Target, a DUF721 domain-containing protein from an Acidimicrobiia bacterium: MGLDPIGDMLTPFLERLGLARPDTAARLGTEWAELAGEPWATDTRPAGLNSGELVVEVRSAATVSVLRYRTGELLERLDEALGEGTVEVIRLRVAREPF

Starting antibody Fv: VH: QVQLVQSGAEVKKPGASVKVSCKASGYNFTSSKISWVRQAPGQGLEWMGVIKVGGTPNYAQKLQGRVTMTTDTSTSTAYMELRSLRSDDTAVYYCARARLNYLVVWGQGTTVTVSS VL: DIQMTQSPSSLSASVGDRVTITCRASEDIDDSLSWYQQKPGKAPKLLIYAAYNVYTGVPSRFSGSGSGTDFTLTISSLQPEDFATYYCQQGKNGVTFGQGTKLEIK

Backbone model:
Amino acid sequence: MGLDPIGDMLTPFLERLGLARPDTAARLGTEWAELAGEPWATDTRPAGLNSGELVVEVRSAATVSVLRYRTGELLERLDEALGEGTVEVIRLRVAREPF
Amino acid sequence: QVQLVQSGAEVKKPGASVKVSCKASGYNFTSSKISWVRQAPGQGLEWMGVIKVGGTPNYAQKLQGRVTMTTDTSTSTAYMELRSLRSDDTAVYYCARARLNYLVVWGQGTTVTVSS
Amino acid sequence: DIQMTQSPSSLSASVGDRVTITCRASEDIDDSLSWYQQKPGKAPKLLIYAAYNVYTGVPSRFSGSGSGTDFTLTISSLQPEDFATYYCQQGKNGVTFGQGTKLEIK
Repeated sequence: MGLDPIGDMLTPFLERLGLARPDTAARLGTEWAELAGEPWATDTRPAGLNSGELVVEVRSAATVSVLRYRTGELLERLDEALGEGTVEVIRLRVAREPF
Repeated sequence: QVQLVQSGAEVKKPGASVKVSCKASGYNFTSSKISWVRQAPGQGLEWMGVIKVGGTPNYAQKLQGRVTMTTDTSTSTAYMELRSLRSDDTAVYYCARARLNYLVVWGQGTTVTVSS
Repeated sequence: DIQMTQSPSSLSASVGDRVTITCRASEDIDDSLSWYQQKPGKAPKLLIYAAYNVYTGVPSRFSGSGSGTDFTLTISSLQPEDFATYYCQQGKNGVTFGQGTKLEIK
């Protein structure tokens, strides 16, 4: 397993500029359950992150009505896991397709 | 616990300057933004500007040229300086941790009184 | 600048009442709207962001609705501790607050 000297030098530079790590979208897609925890792991899935706005798809409108009271908790967890400034706003949407 | 603690009340004469501090704790200050908002007696809230820690501030146009916002990462402190004070600058000055388009946690406020 | 107009400027209501406060933006701000509560002598406190999302620790009787230009804050069953001034704030382009709505409990 080799070092990535160029990657290693660029990552601290990008962090100093406040840019999101390049792998953030991949982590959201593959690690959602660990990053977000319950009830987000069971009832939702991430649908996109753009300029700090994270779209989260939810299984039903009834569940949206409950989860809109808990997005602050989600933001705090994502700050800890991904770094502050990576996710700034949670936007909830009912999924068009069952999942 | 996220907390913003501001410096104490100030009394100033017209023409002077005031510098208010805002010390942050309980979160990662270096990757955050601090906004400043003031409130004249009996009046509503007026946004003054925002600074990303380590970055360039963005000021309300009304205050451009009279306000300077800075940060000190070694002490986790944000500062707001307002120059050429006038009596209508009398207000309570708040700092707040800013997200993209909203203000999540507010300091306790700093009363600045400008009187002859 | 985007202007924010709140209605009413003040109101009185009784404990248990359903209260609505409206906020209108001078142009489309999507859902970039937040609500704050301020009690006398205290700093404002975030209640709602992104028009709908209720912030951590805010009682479930508070809710927000609207998009575009017209927004509403609702308190479903007013409590004595809810007397305060309420402000809306747009965050689509810069930051602008509404003029405030003072809620008094009868």

The site spanned a helical stretch from Arg68 to Asp79, loop residues including Glu84 and Glu88, and strand residues Glu53 and Val89 to Arg91. The heavy chain faced mainly acidic side chains, while the light chain lay along the helix and reached Arg91.

Antibody residues carry the prefix H: (heavy) or L: (light) and are numbered sequentially along each chain; unprefixed residues belong to the target. All structures and binding effects here were computed, not measured.

## Variant 1

The binder with H:L100K/L:Y52H was a stronger predicted hit than the starting design. In CDR-H3, H:Leu100 had packed against Glu53, Glu88 and Val89. Lysine formed a salt bridge with Glu53 and a hydrogen bond to the Ser51 backbone, plausibly suiting this acidic patch better. In CDR-L2, histidine rested against Arg68 as tyrosine had. Elsewhere, H:Lys33 paired with Glu88 and L:Asn53 bonded to Arg68. Both swaps were carried forward, their separate contributions unknown.

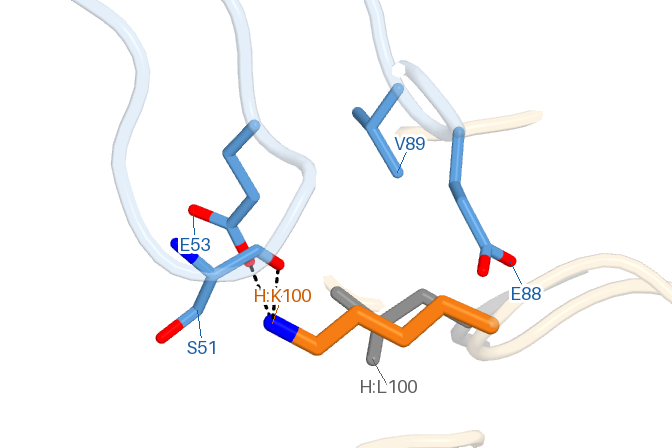
H:L100K near Ser51, Glu53, Glu88 and Val89, with the old side chain gray, the new one orange and target residues blue. These views use one predicted model apiece and draw its polar contacts as dashes; the text counts only contacts that most of the models share.

## Variant 2

Taken together, H:K33H/H:R97Y/L:Y55S appeared to disfavor predicted binding. Salt bridges vanished between H:Lys33 (CDR-H1) and Glu88, and from H:Arg97 (CDR-H3) to Asp79 and Glu84. Serine also lost the packing of L:Tyr55 (CDR-L2) on Gly72. The current lead stayed.

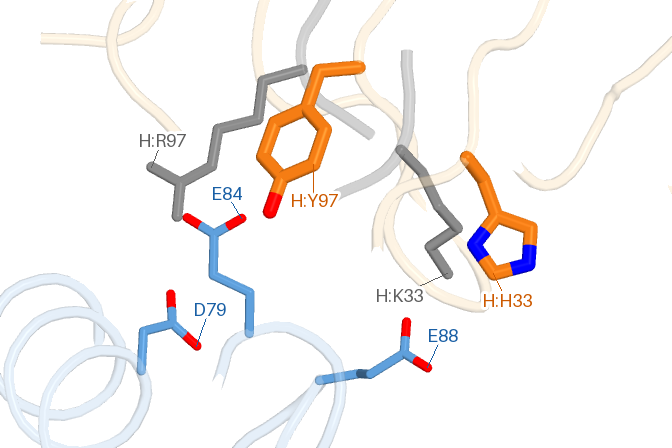
H:R97Y and H:K33H with Asp79, Glu84 and Glu88.

## Variant 3

Once H:S31A/L:H52D was made, the predicted interaction was severely undermined, and no reliable pose emerged. H:Ser31 in CDR-H1 had touched Glu84, and L:His52 had leaned on Arg68. Aspartate might have been expected to attract that arginine, but nearby opposite charges do not guarantee a fit.

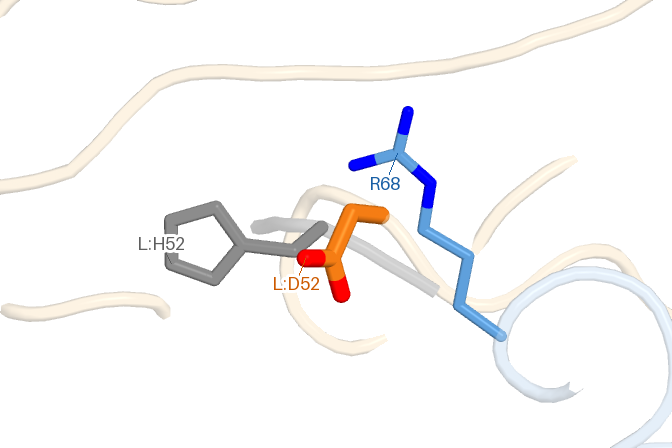
L:H52D beside Arg68.

## Variant 4

H:S31N/H:R97S greatly weakened predicted binding. H:Asn31 only grazed Glu84, and H:Ser97 made no lasting contact. Short and neutral, serine probably could not replace arginine's reach toward Asp79 and Glu84.

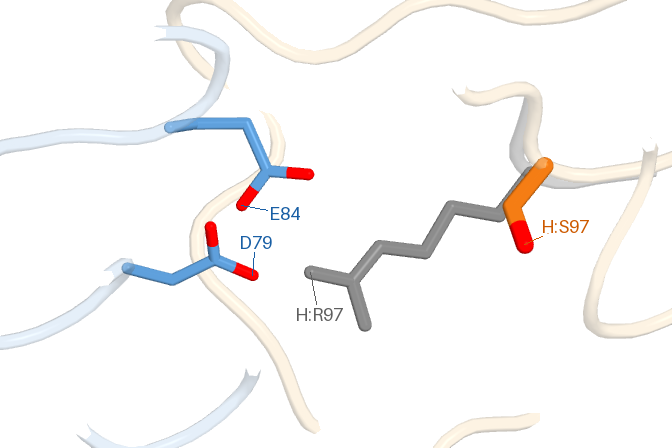
H:R97S with Asp79 and Glu84.

## Variant 5

The binder with H:Y102W was a far weaker predicted hit than the current lead. In CDR-H3, H:Tyr102 had hydrogen-bonded to the Glu88 backbone; tryptophan packed on Val89 instead. The H:Lys33 bridge to Glu88 and the H:Lys100 bond to Ser51 also disappeared, suggesting that the bulkier ring, lacking a hydroxyl, unsettled its neighbors.

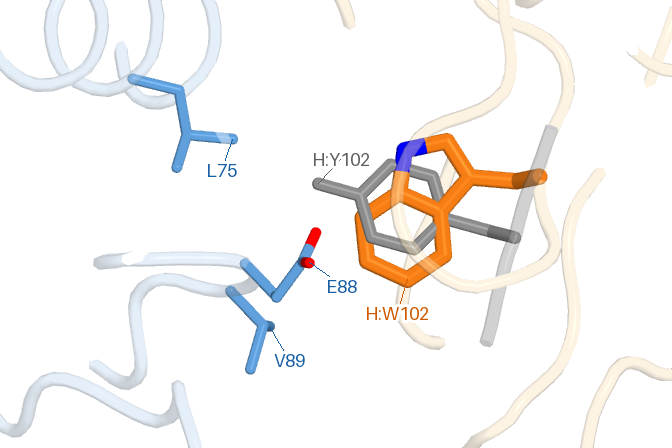
H:Y102W among Leu75, Glu88 and Val89.

## Variant 6

As a set, H:S32N/H:R97I/H:Y102F appeared to strongly disfavor predicted binding, leaving the pose uncertain. The swaps altered H:Ser32, a CDR-H1 contact with Glu84, and removed both the charge of H:Arg97 and the hydroxyl of H:Tyr102. Any of these could have mattered.

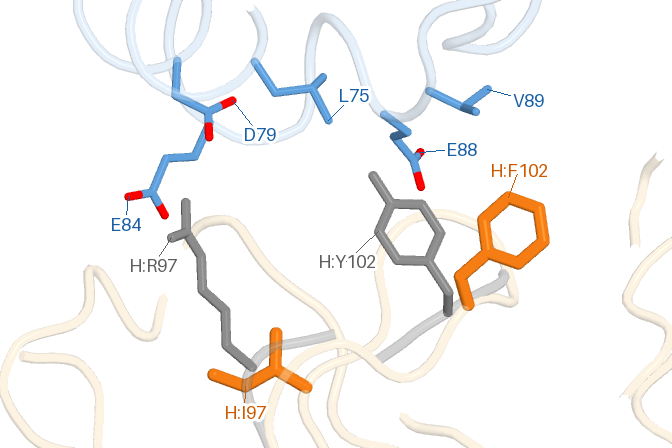
H:Y102F and H:R97I with Leu75, Asp79, Glu84, Glu88 and Val89.

## Variant 7

With H:S32G/H:R97Q in place, the predicted interaction was badly undermined, and the complex could not be modelled with confidence. Glycine removed a side chain beside Glu84. Glutamine can donate hydrogen bonds, but lacks the charge with which H:Arg97 had engaged Asp79 and Glu84.

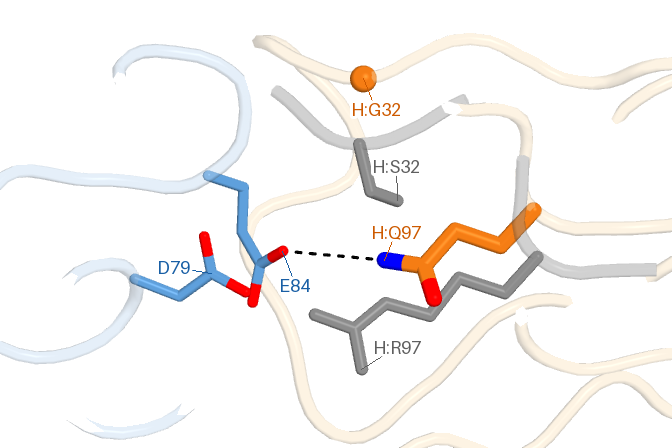
H:R97Q and H:S32G near Asp79 and Glu84.

## Variant 8

H:T56S left predicted binding essentially unchanged. Neither threonine nor serine at this CDR-H2 position touched the target consistently, so the lost methyl probably mattered little. The swap was not retained.

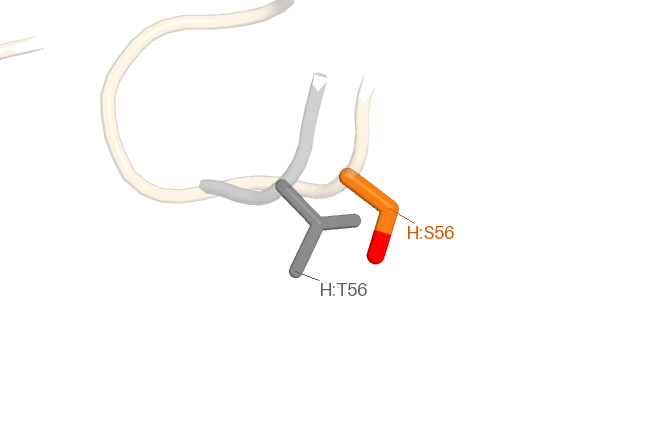
H:T56S, with no target residue close enough to draw.

## Variant 9

The binder with H:T30K/L:Y49F/L:N53D was a much weaker predicted hit, without a dependable pose. H:Thr30 in CDR-H1 had made no stable contact. Framework residue L:Tyr49, however, had hydrogen-bonded to Thr71, and L:Asn53 in CDR-L2 to Arg68 and the Ile90 backbone. Phenylalanine lacks the hydroxyl and aspartate the amide donor, which may explain the decline.

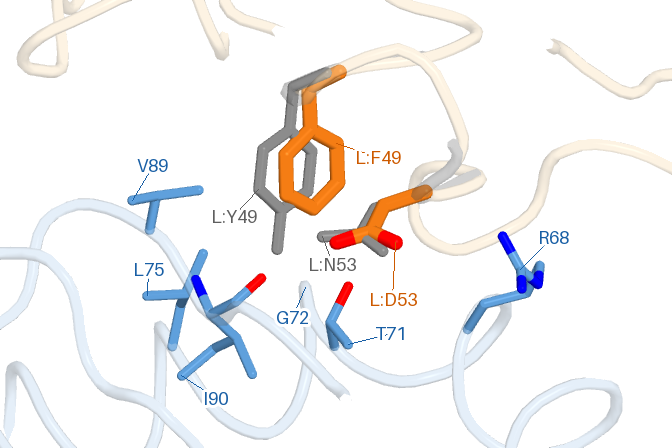
L:Y49F and L:N53D with Arg68, Thr71, Gly72, Leu75, Val89 and Ile90.

## Variant 10

Taken on its own, L:V54G appeared to strongly favor predicted binding. This CDR-L2 position kept its backbone hydrogen bond to Arg68 but gave up packing on Tyr69, which framework residue L:Ser60 picked up. H:Arg97 and H:Arg99 gained salt bridges to Glu76, although H:Arg99 lost its bond to the Val87 backbone. Glycine's small size and flexibility may have let the loop settle better against the helix. This became the current lead.

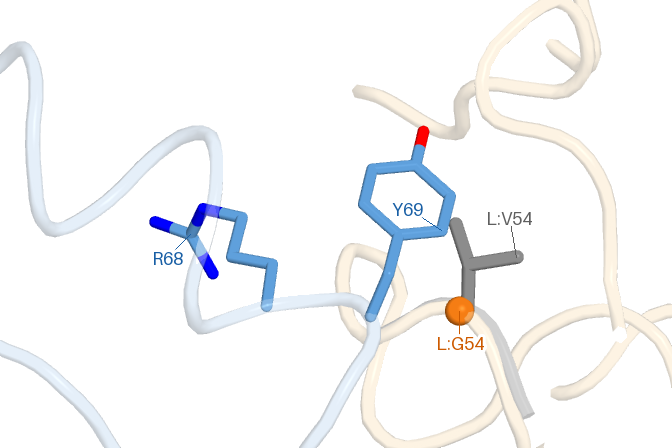
L:V54G beside Arg68 and Tyr69.

## Variant 11

Once L:H52Y/L:G54V restored the original residues, the predicted interaction was sharply undermined. Tyrosine still packed on Arg68 and valine again met Tyr69, but L:Asn53 lost its bond to Arg68 and L:Ser60 its packing on Tyr69. This was consistent with a preference for glycine, though the effect of L:H52Y could not be separated.

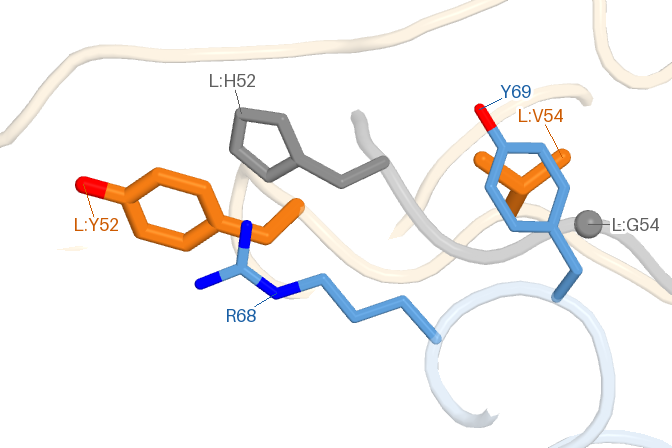
L:G54V and L:H52Y with Arg68 and Tyr69.

## Variant 12

L:H52Y/L:G54V/L:Y55F greatly weakened predicted binding. The reversions behaved locally as before, while phenylalanine lost L:Tyr55's packing on Gly72 and hydrogen bond to Glu76. The heavy-chain bridges to Glu76 went too. Since the reversions had already fared badly, the hydroxyl's importance remained unclear.

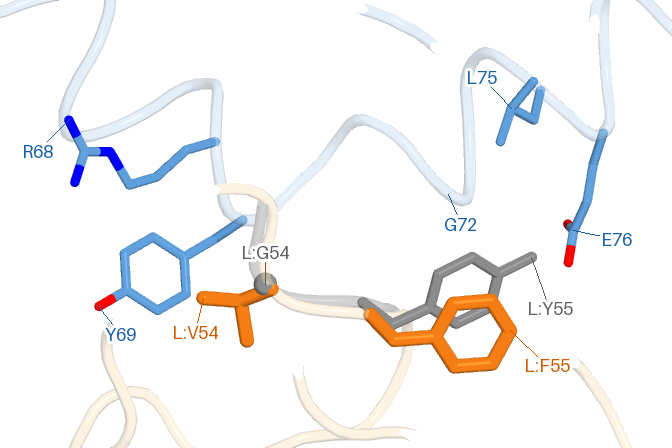
L:G54V and L:Y55F with Arg68, Tyr69, Gly72, Leu75 and Glu76.

## Variant 13

The binder with H:K52L/H:V104I/L:T56S was a stronger predicted hit than the current lead. Neither heavy-chain position, in CDR-H2 and CDR-H3 respectively, held a steady target contact before or after. In CDR-L2, serine gave up threonine's hydrogen bond to the Glu73 backbone, so direct contacts did not explain the gain.

The pose shifted, however: L:Tyr49 packed on Thr71, and the backbones of L:Gly54 and L:Tyr55 bonded to Thr71 and Gly72. A closer fit along the helix was a plausible cause, and all three swaps were kept.

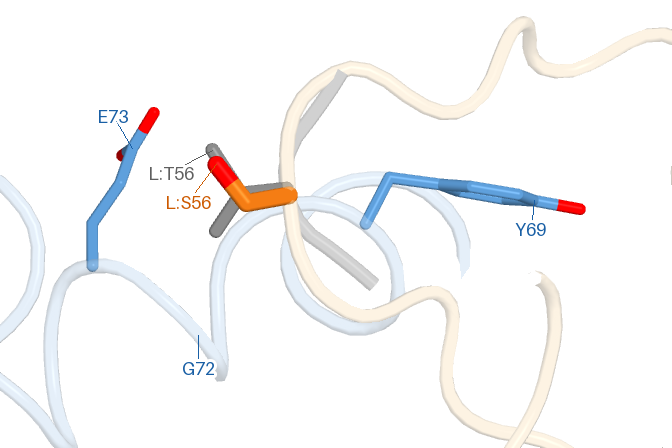
L:T56S near Tyr69, Gly72 and Glu73.

## Variant 14

In combination, H:Y27F/L:A50P/L:G54R appeared to strongly disfavor predicted binding, and no trustworthy pose was found. H:Tyr27 (CDR-H1) had only brushed Glu84, and L:Ala50 (CDR-L2) Val89 and Arg91. Proline could have distorted the loop, while arginine brought bulk and positive charge close to Arg68.

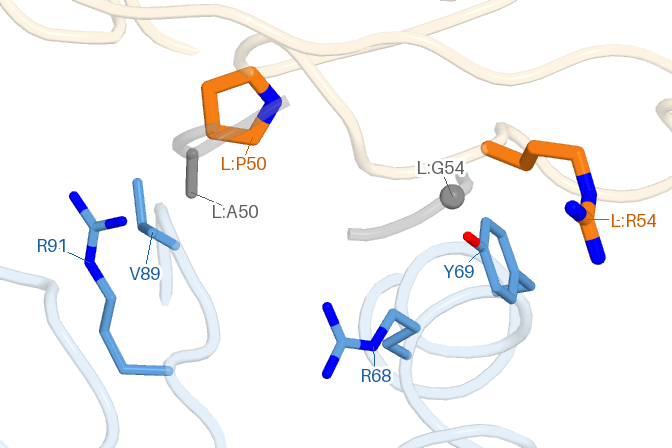
L:G54R and L:A50P with Arg68, Tyr69, Val89 and Arg91.

## Variant 15

After H:G54I/L:D31T/L:S56G, the predicted interaction was heavily undermined. The heavy-chain swap, in CDR-H2, made no steady contact. In CDR-L1, L:Asp31's salt bridge to Arg91 became a hydrogen bond from neutral threonine. L:Gly56 lost touch with Glu73, and the recently gained backbone bonds to Thr71 and Gly72 disappeared. Lost charge pairing and a looser CDR-L2 may both have contributed.

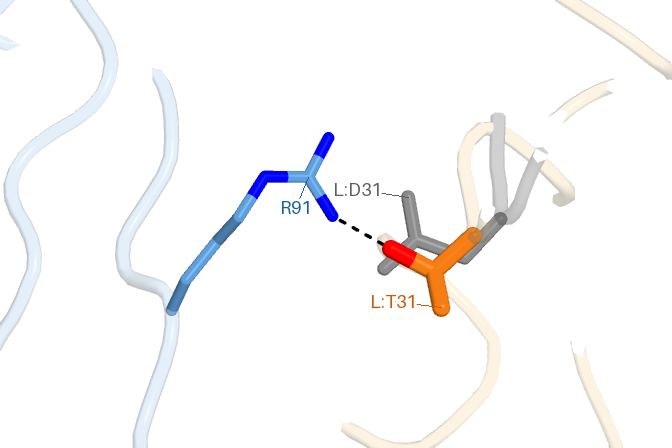
L:D31T beside Arg91.

## Variant 16

H:G54D/L:Y49H/L:G54A drastically weakened predicted binding and left the pose unresolved. H:Gly54 had been out of steady contact. Histidine shortened the side chain with which L:Tyr49 had reached Thr71 and Val89, and alanine added a methyl where L:Gly54 had met the helix. No single swap could be blamed.

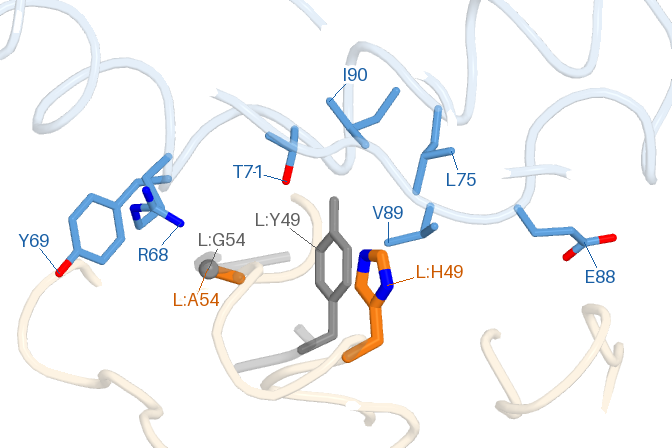
L:G54A and L:Y49H with Arg68, Tyr69, Thr71, Leu75, Glu88, Val89 and Ile90.

## Variant 17

The binder with L:Y55Q was a weaker predicted hit than the current lead. Tyrosine had packed on Gly72 and Leu75 and made a backbone bond to Gly72; glutamine merely skimmed Tyr69 and Gly72. The pose moved, and L:Gly54 lost its bond to Thr71. A flat ring probably suited the exposed helix surface at Gly72 better than a flexible amide.

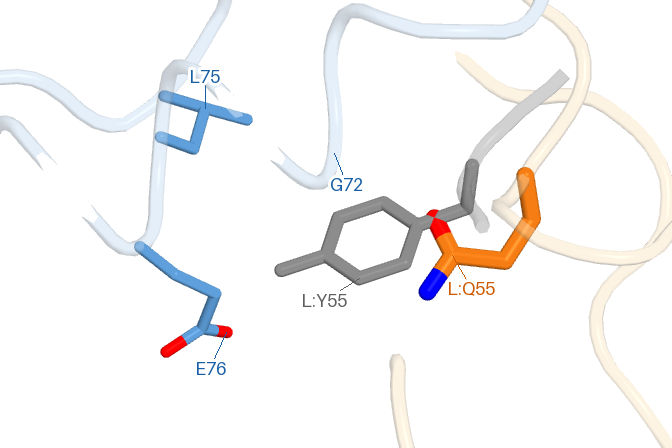
L:Y55Q with Gly72, Leu75 and Glu76.

## Variant 18

Taken together, H:N28L/H:K33F/L:Y55L appeared to strongly disfavor predicted binding, with no convincing pose. H:Asn28 in CDR-H1 had scarcely contacted Glu84. The other swaps removed the charge that paired with Glu88 and the ring that covered Gly72, making them the likelier causes.

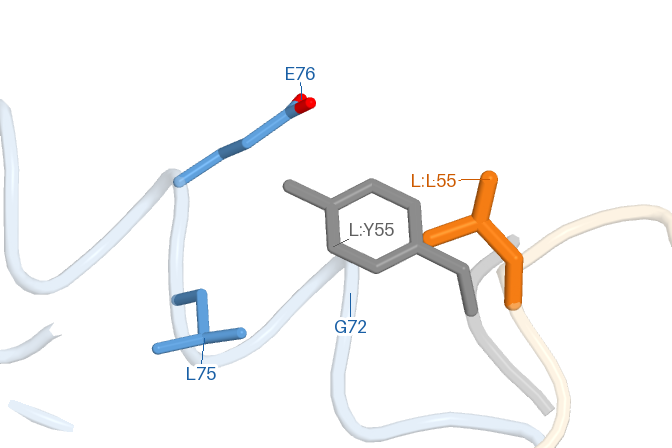
L:Y55L with Gly72, Leu75 and Glu76, the variant laid onto the earlier design's pose.

## What the target wants

The best design was variant 13, carrying H:K52L/H:L100K/H:V104I/L:Y52H/L:V54G/L:T56S. It was predicted to bind far better than the start, with a confidently modelled interface.

Final sequences: VH: QVQLVQSGAEVKKPGASVKVSCKASGYNFTSSKISWVRQAPGQGLEWMGVILVGGTPNYAQKLQGRVTMTTDTSTSTAYMELRSLRSDDTAVYYCARARKNYLIVWGQGTTVTVSS VL: DIQMTQSPSSLSASVGDRVTITCRASEDIDDSLSWYQQKPGKAPKLLIYAAHNGYSGVPSRFSGSGSGTDFTLTISSLQPEDFATYYCQQGKNGVTFGQGTKLEIK

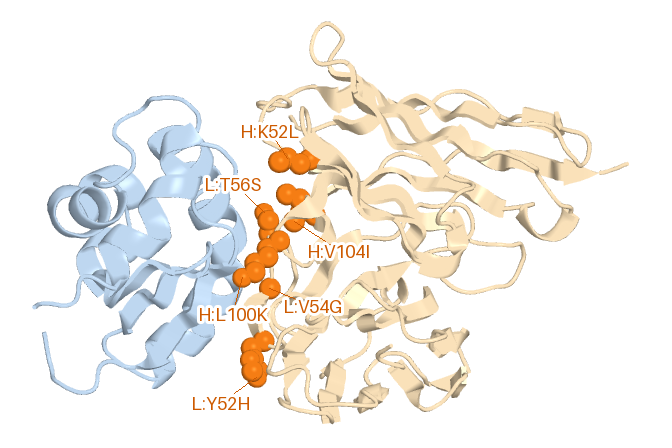
The whole final complex, with the target pale blue, the binder pale orange and side chains that differ from the start as orange spheres.

The predictions favored long, positive side chains facing the acidic patch: H:Lys33 at Glu88, H:Arg97 at Asp79 and Glu84, H:Arg99 at Asp79, and H:Lys100 at Glu53. Opposite Arg91, they favored the negative charge of L:Asp31.

Along the helix, they favored glycine at L:54, bonding through its backbone, and tyrosine at L:55, lying over Gly72 and Leu75. L:His52 packed on Arg68, while framework residues L:Ser60 and L:Phe62 met Tyr69. Hydrogen bonds from H:Tyr102 to the Glu88 backbone, L:Tyr49 to Thr71, and L:Asn53 to Arg68 and Ile90 completed the interface.

The predictions argued against neutralizing the salt bridges, adding a side chain at L:54, enlarging H:Tyr102 or removing the ring of L:Tyr55. Single swaps supported the preferences at H:102, L:54 and L:55 most directly; the rest were inferred from contacts and combined swaps.